Mutations in an antibody Fv against a DUF1488 family protein from Lichenihabitantaceae

Target sequence: MPLTHIDEPGEVDAFGVRFTMEERGHRVRCHVFRSAITATADRRAASDADLLEMFQACRGVLERHASSLYDAGHRNPWIEAIVIRT

Starting Fv, with each chain numbered sequentially: VH: QVQLVQSGAEVKKPGASVKVSCKASGYTFTDYFMNWVRQATGQGLEWMGGMFIKYGTTGYAQKFQGRVTMTTNTAISTAYMELSSLRSEDTAVYYCVRSRFRRYGGEYSERLDPWGQGTLVTVSS VL: QSVLTQPPSASGTPGQRVTISCSGSSSNIGDYGVSWYQQLPGTAPKLLIYSNNQRPSGVPDRFSGSKSGTSASLAIGGLQSEDEADYYCAALDDSGSFYSVFGGGTRLTVL

Computed backbone of the complex, before any changes:
């Protein structure tokens, strides 16, 4: 089943941002590397607060990718690559 | 020939700071994480923190938050760990260790390899 | 207190097979691969096993690893005197700050 958005803030860590999505009430921990956020937003982050803001701005695209990884069998999706939309 | 070489042993008084260096060779320094792990005599391994070198982002264990700073000089492939407000309980061997994070099947794992030779830091009055 | 639980000691005689357990939780071993490290007296730890059961080049095949649920096991077959060392399991943990966690270590004695 695809993951759905929950209205909770992401959290910055040493690798990037971690965030939670759900599948029919089950919480799923998701992760995105810093490089994936900066590539999707097409700029560098000036601080952890800025990185989180960049994540929030790209969150829809990143969450769709996390859901695709989950459907492909990733029990806790990790977004490592550029998420590019034409 | 992947190698991590650390600075020599240090003796410090309580309240002082120490900065340990870790020079990497034989691989692309910026492509990996660098971690610092300490071990008090006769005790287990304790993760202190790490840095994703390419981006300079750090994560510190809560126990060390506010006392530890991890930095790099990428021009010379060197990582540093500075621990301030030293206490006798900080007497330990401090290791730098490279890590790699990869997916194997549907599961991610980290491997810590190689380790530096260790740096003994002794805190005594 | 270590996040991952190992027995503090284990022993065997030359030629025997010894196992060392490592118990964790869903936030570490349950979701992430386990690695194992050997620490000979007076030396830095050395990687033995990564991703539960993978051996890096140069590690003898008498070392093997496995995982079931939130527990992992290191097996050492054909035990040799040079296997006398401390052994640590490790994994990532994502329950707090995303970080590496270790077991408390198991001291293996070869009798």
């Amino acid at each position: 089943m695809p993951l759905t958005h929950i209205d909770e803030p992401g959290e910055v860590d040493a690798f990037g941002v971690r965030f939670t999505m759900e599948e029919r009430g089950h919480r799923v921990r998701c992760h995105v590397f810093r490089s994936a956020i900066t590539a999707t937003a097409d700029r560098r982050a000036a601080s952890d607060a800025d990185l989180l803001e960049m994540f929030q701005a790209c969150r829809g695209v990143l969450e769709r990718h996390a859901s695709s990884l989950y459907d492909a069998g990733h029990r806790n999706p990790w977004i490592e690559a550029i998420v590019i939309r034409t | 020939q992947v190698q991590l070489v650390q600075s020599g042993a240090e003796v410090k008084k309580p309240g002082a700071s120490v900065k340990v260096s870790c020079k990497a060779s034989g691989y692309t320094f910026t492509d990996y994480f660098m971690n610092w792990v300490r071990q008090a005599t006769g005790q287990g391994l304790e993760w202190m923190g790490g840095m994703f070198i390419k981006y300079g982002t750090t994560g510190y264990a809560q126990k060390f938050q506010g006392r530890v700073t991890m930095t790099t000089n990428t021009a010379i492939s060197t990582a540093y760990m500075e621990l301030s407000s030293l206490r006798s309980e900080d007497t330990a061997v401090y290791y730098c260790v490279r890590s790699r994070f990869r997916r194997y099947g549907g599961e991610y794992s980290e491997r810590l390899d190689p380790w530096g030779q260790g740096t003994l830091v002794t805190v005594s009055s | 207190q270590s996040v991952l639980t190992q027995p503090p000691s284990a022993s065997g005689t030359p030629g025997q097979r010894v196992t060392i357990s490592c118990s964790g939780s869903s936030s570490n071993i349950g979701d992430y691969g386990v690695s194992w490290y050997q620490q000979l007296p007076g030396t830095a730890p050395k990687l033995l096993i990564y991703s539960n059961n993978q051996r890096p080049s140069g590690v003898p095949d008498r070392f093997s690893g496995s995982k079931s649920g939130t527990s992992a096991s290191l097996a050492i077959g054909g035990l040799q005197s040079e296997d006398e060392a401390d052994y640590y399991c490790a994994a990532l943990d994502d329950s707090g700050s995303f970080y590496s966690v270790f077991g408390g270590g198991t001291r293996l004695t070869v009798l």

All structures and effects described here are computed predictions, and none has been confirmed by experiment.

With heavy Tyr55 to Arg, in CDR-H2, predicted binding goes down. The tyrosine packs against target Arg34 and Ser35, whereas the mutant cannot be placed reliably on the target. A positive charge beside Arg34 may be unfavorable.

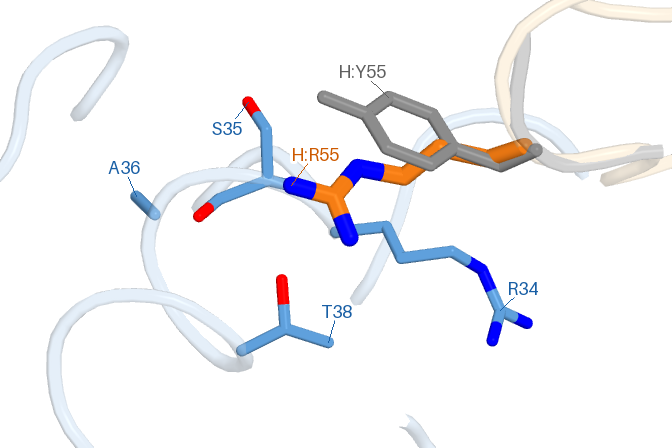
Heavy Tyr55 to Arg near target Arg34 and Ser35, with the old side chain gray, the new one orange and target residues blue. The close-ups each come from a single predicted structure, whose polar contacts are dashed; only those that persist from model to model count as bonds in the text.

The next candidate pairs heavy Tyr55 to Arg with light Asp94 to Asn and is predicted to bind less well than the starting design. Light Asp94, in CDR-L3, originally makes a backbone hydrogen bond to target Arg29. The binding mode is again uncertain, as with heavy Arg55 alone, so the asparagine's effect is unknown.

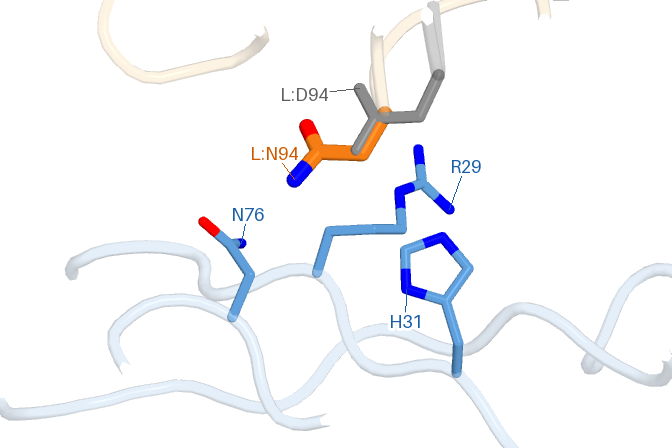
Light Asp94 to Asn with target Arg29, His31 and Asn76.

For heavy Phe33 to Met together with heavy Gly56 to Asp, computed affinity increases, and both are carried forward. Methionine in CDR-H1 preserves the hydrophobic packing on target Phe15, while heavy position 56 has no lasting contact before or after. Heavy Phe52 gains packing on target Phe33, and at target His31 a hydrogen bond from light Asp94 appears as packing by light Phe98 disappears. Neither mutation can be credited individually.

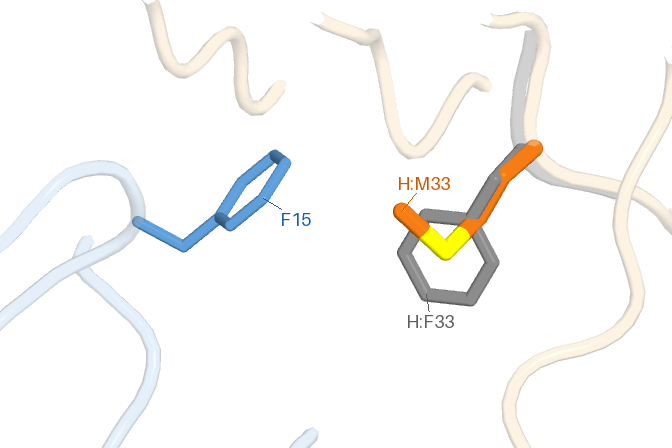
Heavy Phe33 to Met beside target Phe15.

Swap in heavy Gly59 to Ser and the Fv is predicted to be a weaker binder. This CDR-H2 glycine grazes target Ala14 and Phe15; serine grazes only Ala14. The Fv shifts, making some new contacts but losing others, including heavy Trp47 on target Phe15 and a backbone hydrogen bond between heavy Gly106 and target Arg75. There may be little room for a side chain here.

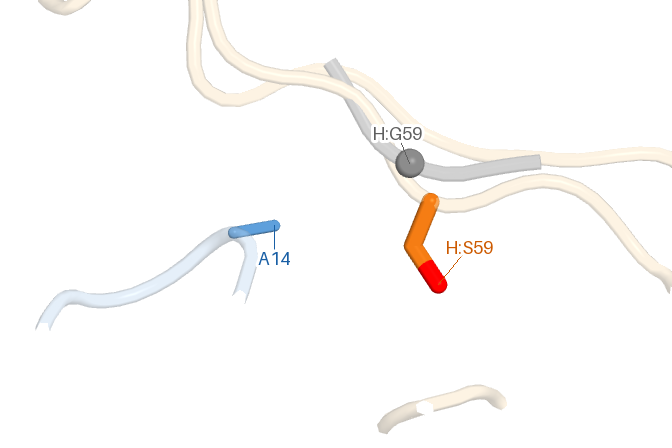
Heavy Gly59 to Ser beside target Ala14.

When light Ser26 and light Gly30 both change to Trp, modelled binding falls. These CDR-L1 residues lose their backbone hydrogen bonds to target Arg29 and Arg75, respectively, and the tryptophans supply almost no contact in return. One or both bulky rings may displace the loop.

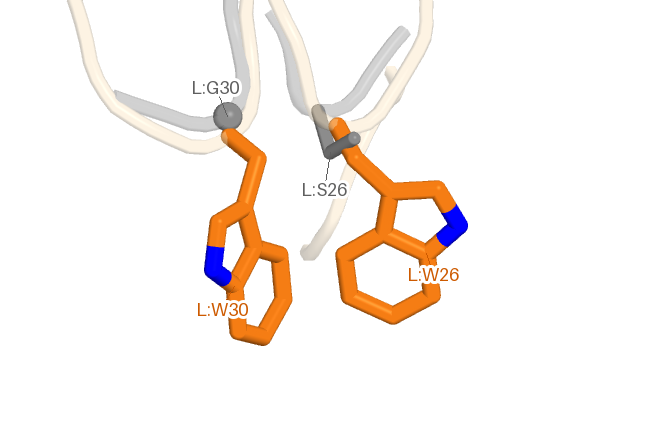
Light Ser26 to Trp and light Gly30 to Trp.

Against the best design so far, light Phe98 to Tyr is predicted to bind better and is kept. Phenylalanine in CDR-L3 packs on target Asp13, Phe15 and Trp78, yet tyrosine holds no persistent contact. Instead, heavy Trp47 gains packing on target Ala14, and light Ser95 a backbone hydrogen bond to target Arg18. The benefit may be indirect, since the residue's own contacts do not explain it.

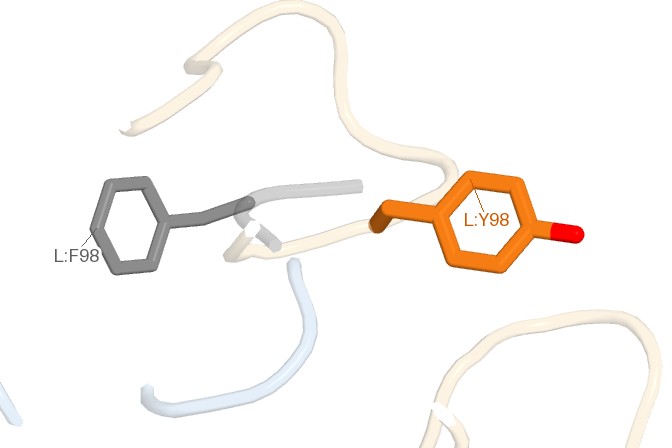
Light Phe98 to Tyr.

For heavy Met51 to Asp, computed affinity roughly matches the best design so far, and methionine stays. Only a marginal touch on target Phe15 is lost, suggesting that this CDR-H2 side chain contributes little directly.

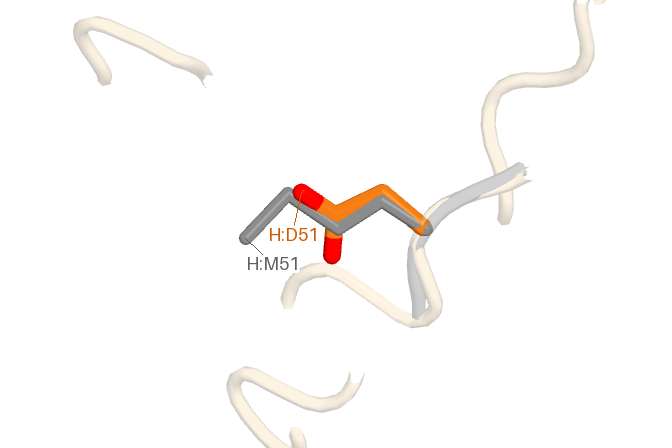
Heavy Met51 to Asp.

Introduce light Asp94 to Thr and the modelled Fv becomes a much weaker binder. Threonine retains the backbone hydrogen bond to target Arg18 and packing on His31, but loses the salt bridge and packing with Arg29. Light Ser26 also lets go of that arginine. The negative charge probably anchors this part of the interface.

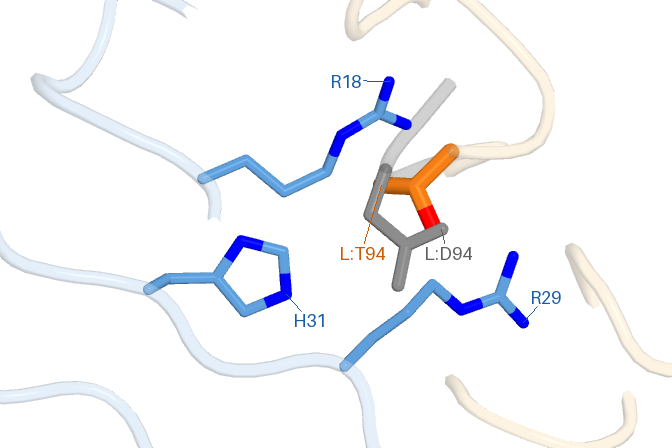
Light Asp94 to Thr with target Arg18, Arg29 and His31.

With heavy Phe101 to Ile, predicted binding drops sharply. The CDR-H3 phenylalanine lies against target Phe33, Trp78 and Glu80, and the mutant has no dependable binding mode. Although hydrophobic, branched isoleucine probably cannot reproduce the fit of a flat ring against this aromatic patch.

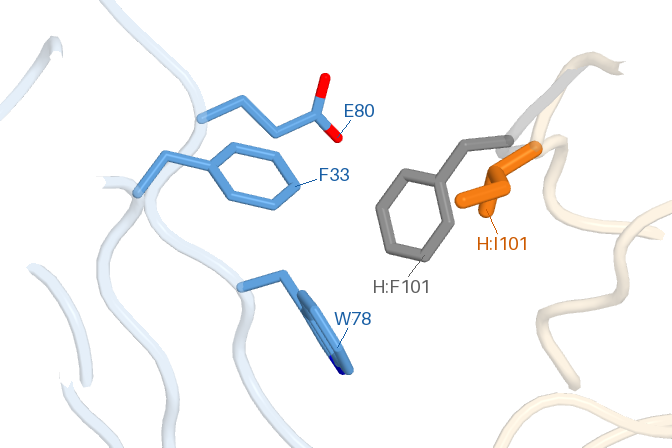
Heavy Phe101 to Ile with target Phe33, Trp78 and Glu80.

The candidate combining heavy Asp56 to Lys and heavy Thr58 to Gly is predicted to bind far worse. Heavy position 56 still has no stable contact, while position 58 exchanges a backbone hydrogen bond to target Arg34 for a faint contact with Ala14. The Fv moves, and despite new contacts elsewhere, heavy Trp47 and Phe52 both leave target Phe15. The charge reversal, a looser CDR-H2 backbone, or both could be responsible.

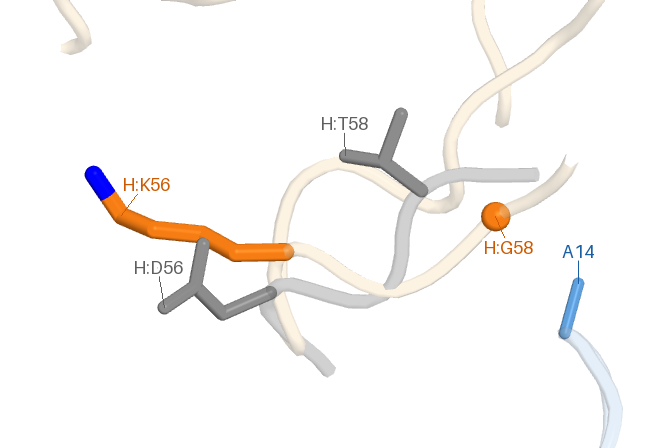
Heavy Asp56 to Lys and heavy Thr58 to Gly, with target Ala14.

For light Gly96 to Val, computed affinity decreases. Both residues only brush target Arg18, so the contacts do not account for the loss. Valine may restrict a CDR-L3 conformation that glycine permits.

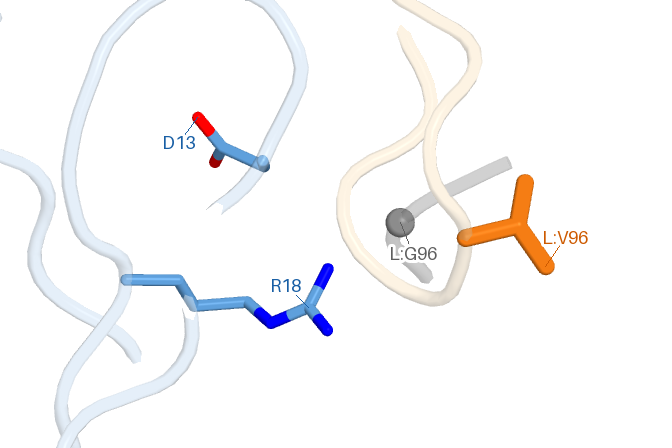
Light Gly96 to Val near target Asp13 and Arg18.

Put in light Gly96 to Glu and the Fv is expected to be a far weaker binder. Glutamate gains a backbone hydrogen bond to target Arg18 but forms no salt bridge, and heavy Trp47 loses its packing on target Ala14. With the valine result, this suggests that glycine's small size or flexibility matters here.

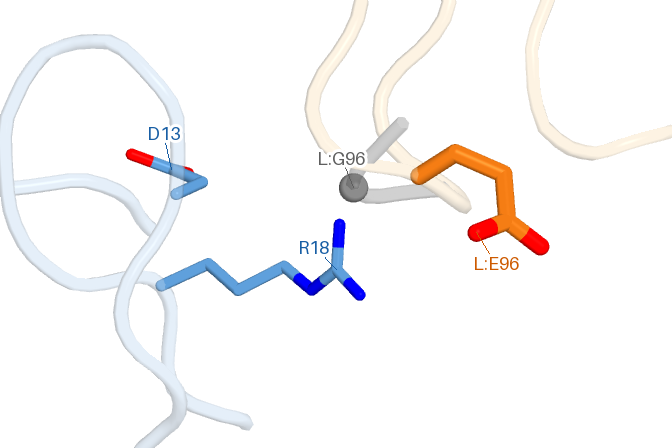
Light Gly96 to Glu near target Asp13 and Arg18.

With heavy Thr57 to Asp, predicted binding goes up, and the mutation is retained. Threonine packs on target Phe15, whereas aspartate packs on target Ser35 and hydrogen bonds to both its backbone and side chain. These bonds suit a carboxylate and appear to outweigh the lost packing, including that of heavy Phe101 on target Glu80.

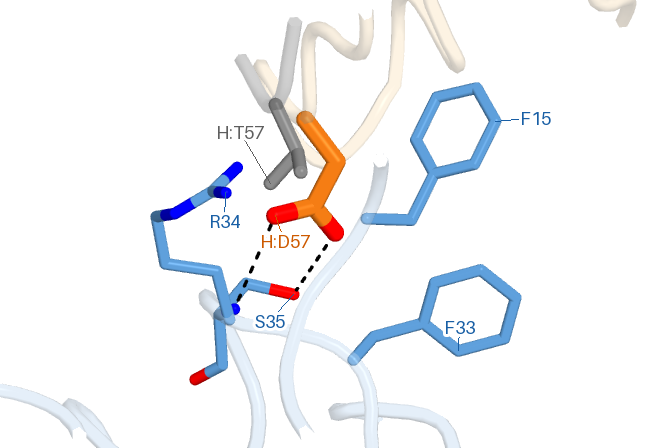
Heavy Thr57 to Asp with target Phe15, Phe33, Arg34 and Ser35.

Relative to the best design so far, light Tyr32 to Ser is computed to bind much worse. The CDR-L1 tyrosine hydrogen bonds to target His31 and Trp78 and packs on Asn76 and Trp78. Serine keeps none of these contacts, presumably because its hydroxyl cannot reach without the ring. Light Ser26 and Asp31 also lose their bonds to target Arg29.

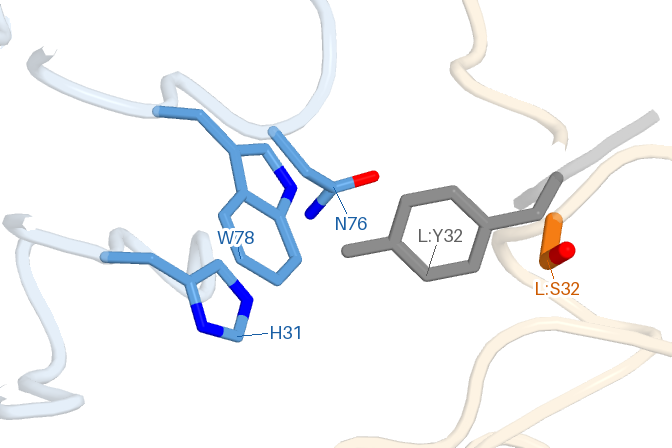
Light Tyr32 to Ser with target His31, Asn76 and Trp78.

For heavy Thr58 to Leu with heavy Arg103 to Leu, predicted affinity is about level, and neither is adopted. Heavy Leu58 preserves the backbone hydrogen bond to target Arg34. In CDR-H3, heavy Leu103 still packs on target His74 but lacks arginine's hydrogen bond. Both positions may be tolerant, although opposing effects could cancel.

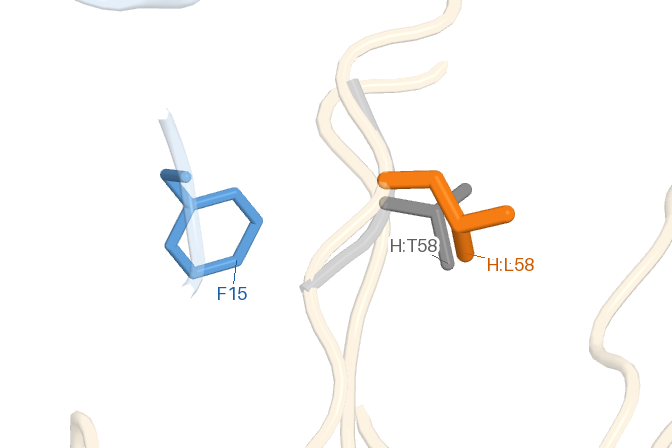
Heavy Thr58 to Leu beside target Phe15.

The best design overall carries heavy Phe33 to Met, Gly56 to Asp and Thr57 to Asp, plus light Phe98 to Tyr. It has a confidently modelled interface and is predicted to bind far better than the starting Fv.

Final sequence: VH: QVQLVQSGAEVKKPGASVKVSCKASGYTFTDYMMNWVRQATGQGLEWMGGMFIKYDDTGYAQKFQGRVTMTTNTAISTAYMELSSLRSEDTAVYYCVRSRFRRYGGEYSERLDPWGQGTLVTVSS VL: QSVLTQPPSASGTPGQRVTISCSGSSSNIGDYGVSWYQQLPGTAPKLLIYSNNQRPSGVPDRFSGSKSGTSASLAIGGLQSEDEADYYCAALDDSGSYYSVFGGGTRLTVL

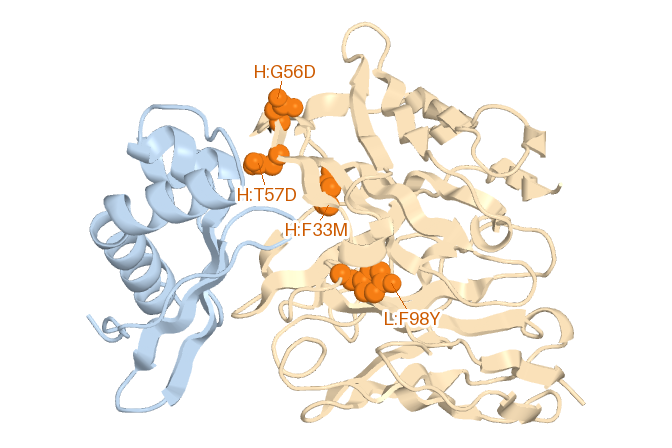
The final complex, with the target pale blue, the Fv pale orange and side chains that differ from the start as orange spheres.

The predictions favor a binder that covers target Phe15, Phe33 and Trp78 with hydrophobic, mostly aromatic side chains. Heavy Phe101 and light Tyr32 have the clearest support, with heavy Met33, Trp47 and Phe52 and light Tyr99 packing around target Phe15. At light position 98, tyrosine is preferred to phenylalanine. Acidic residues are favored where they have a specific partner: light Asp94 at target Arg29, and heavy Asp57 at target Ser35. The predictions argue against replacing glycine at heavy 59 or light 96, placing arginine at heavy 55, pairing heavy Lys56 with Gly58, or putting tryptophans at both light 26 and 30.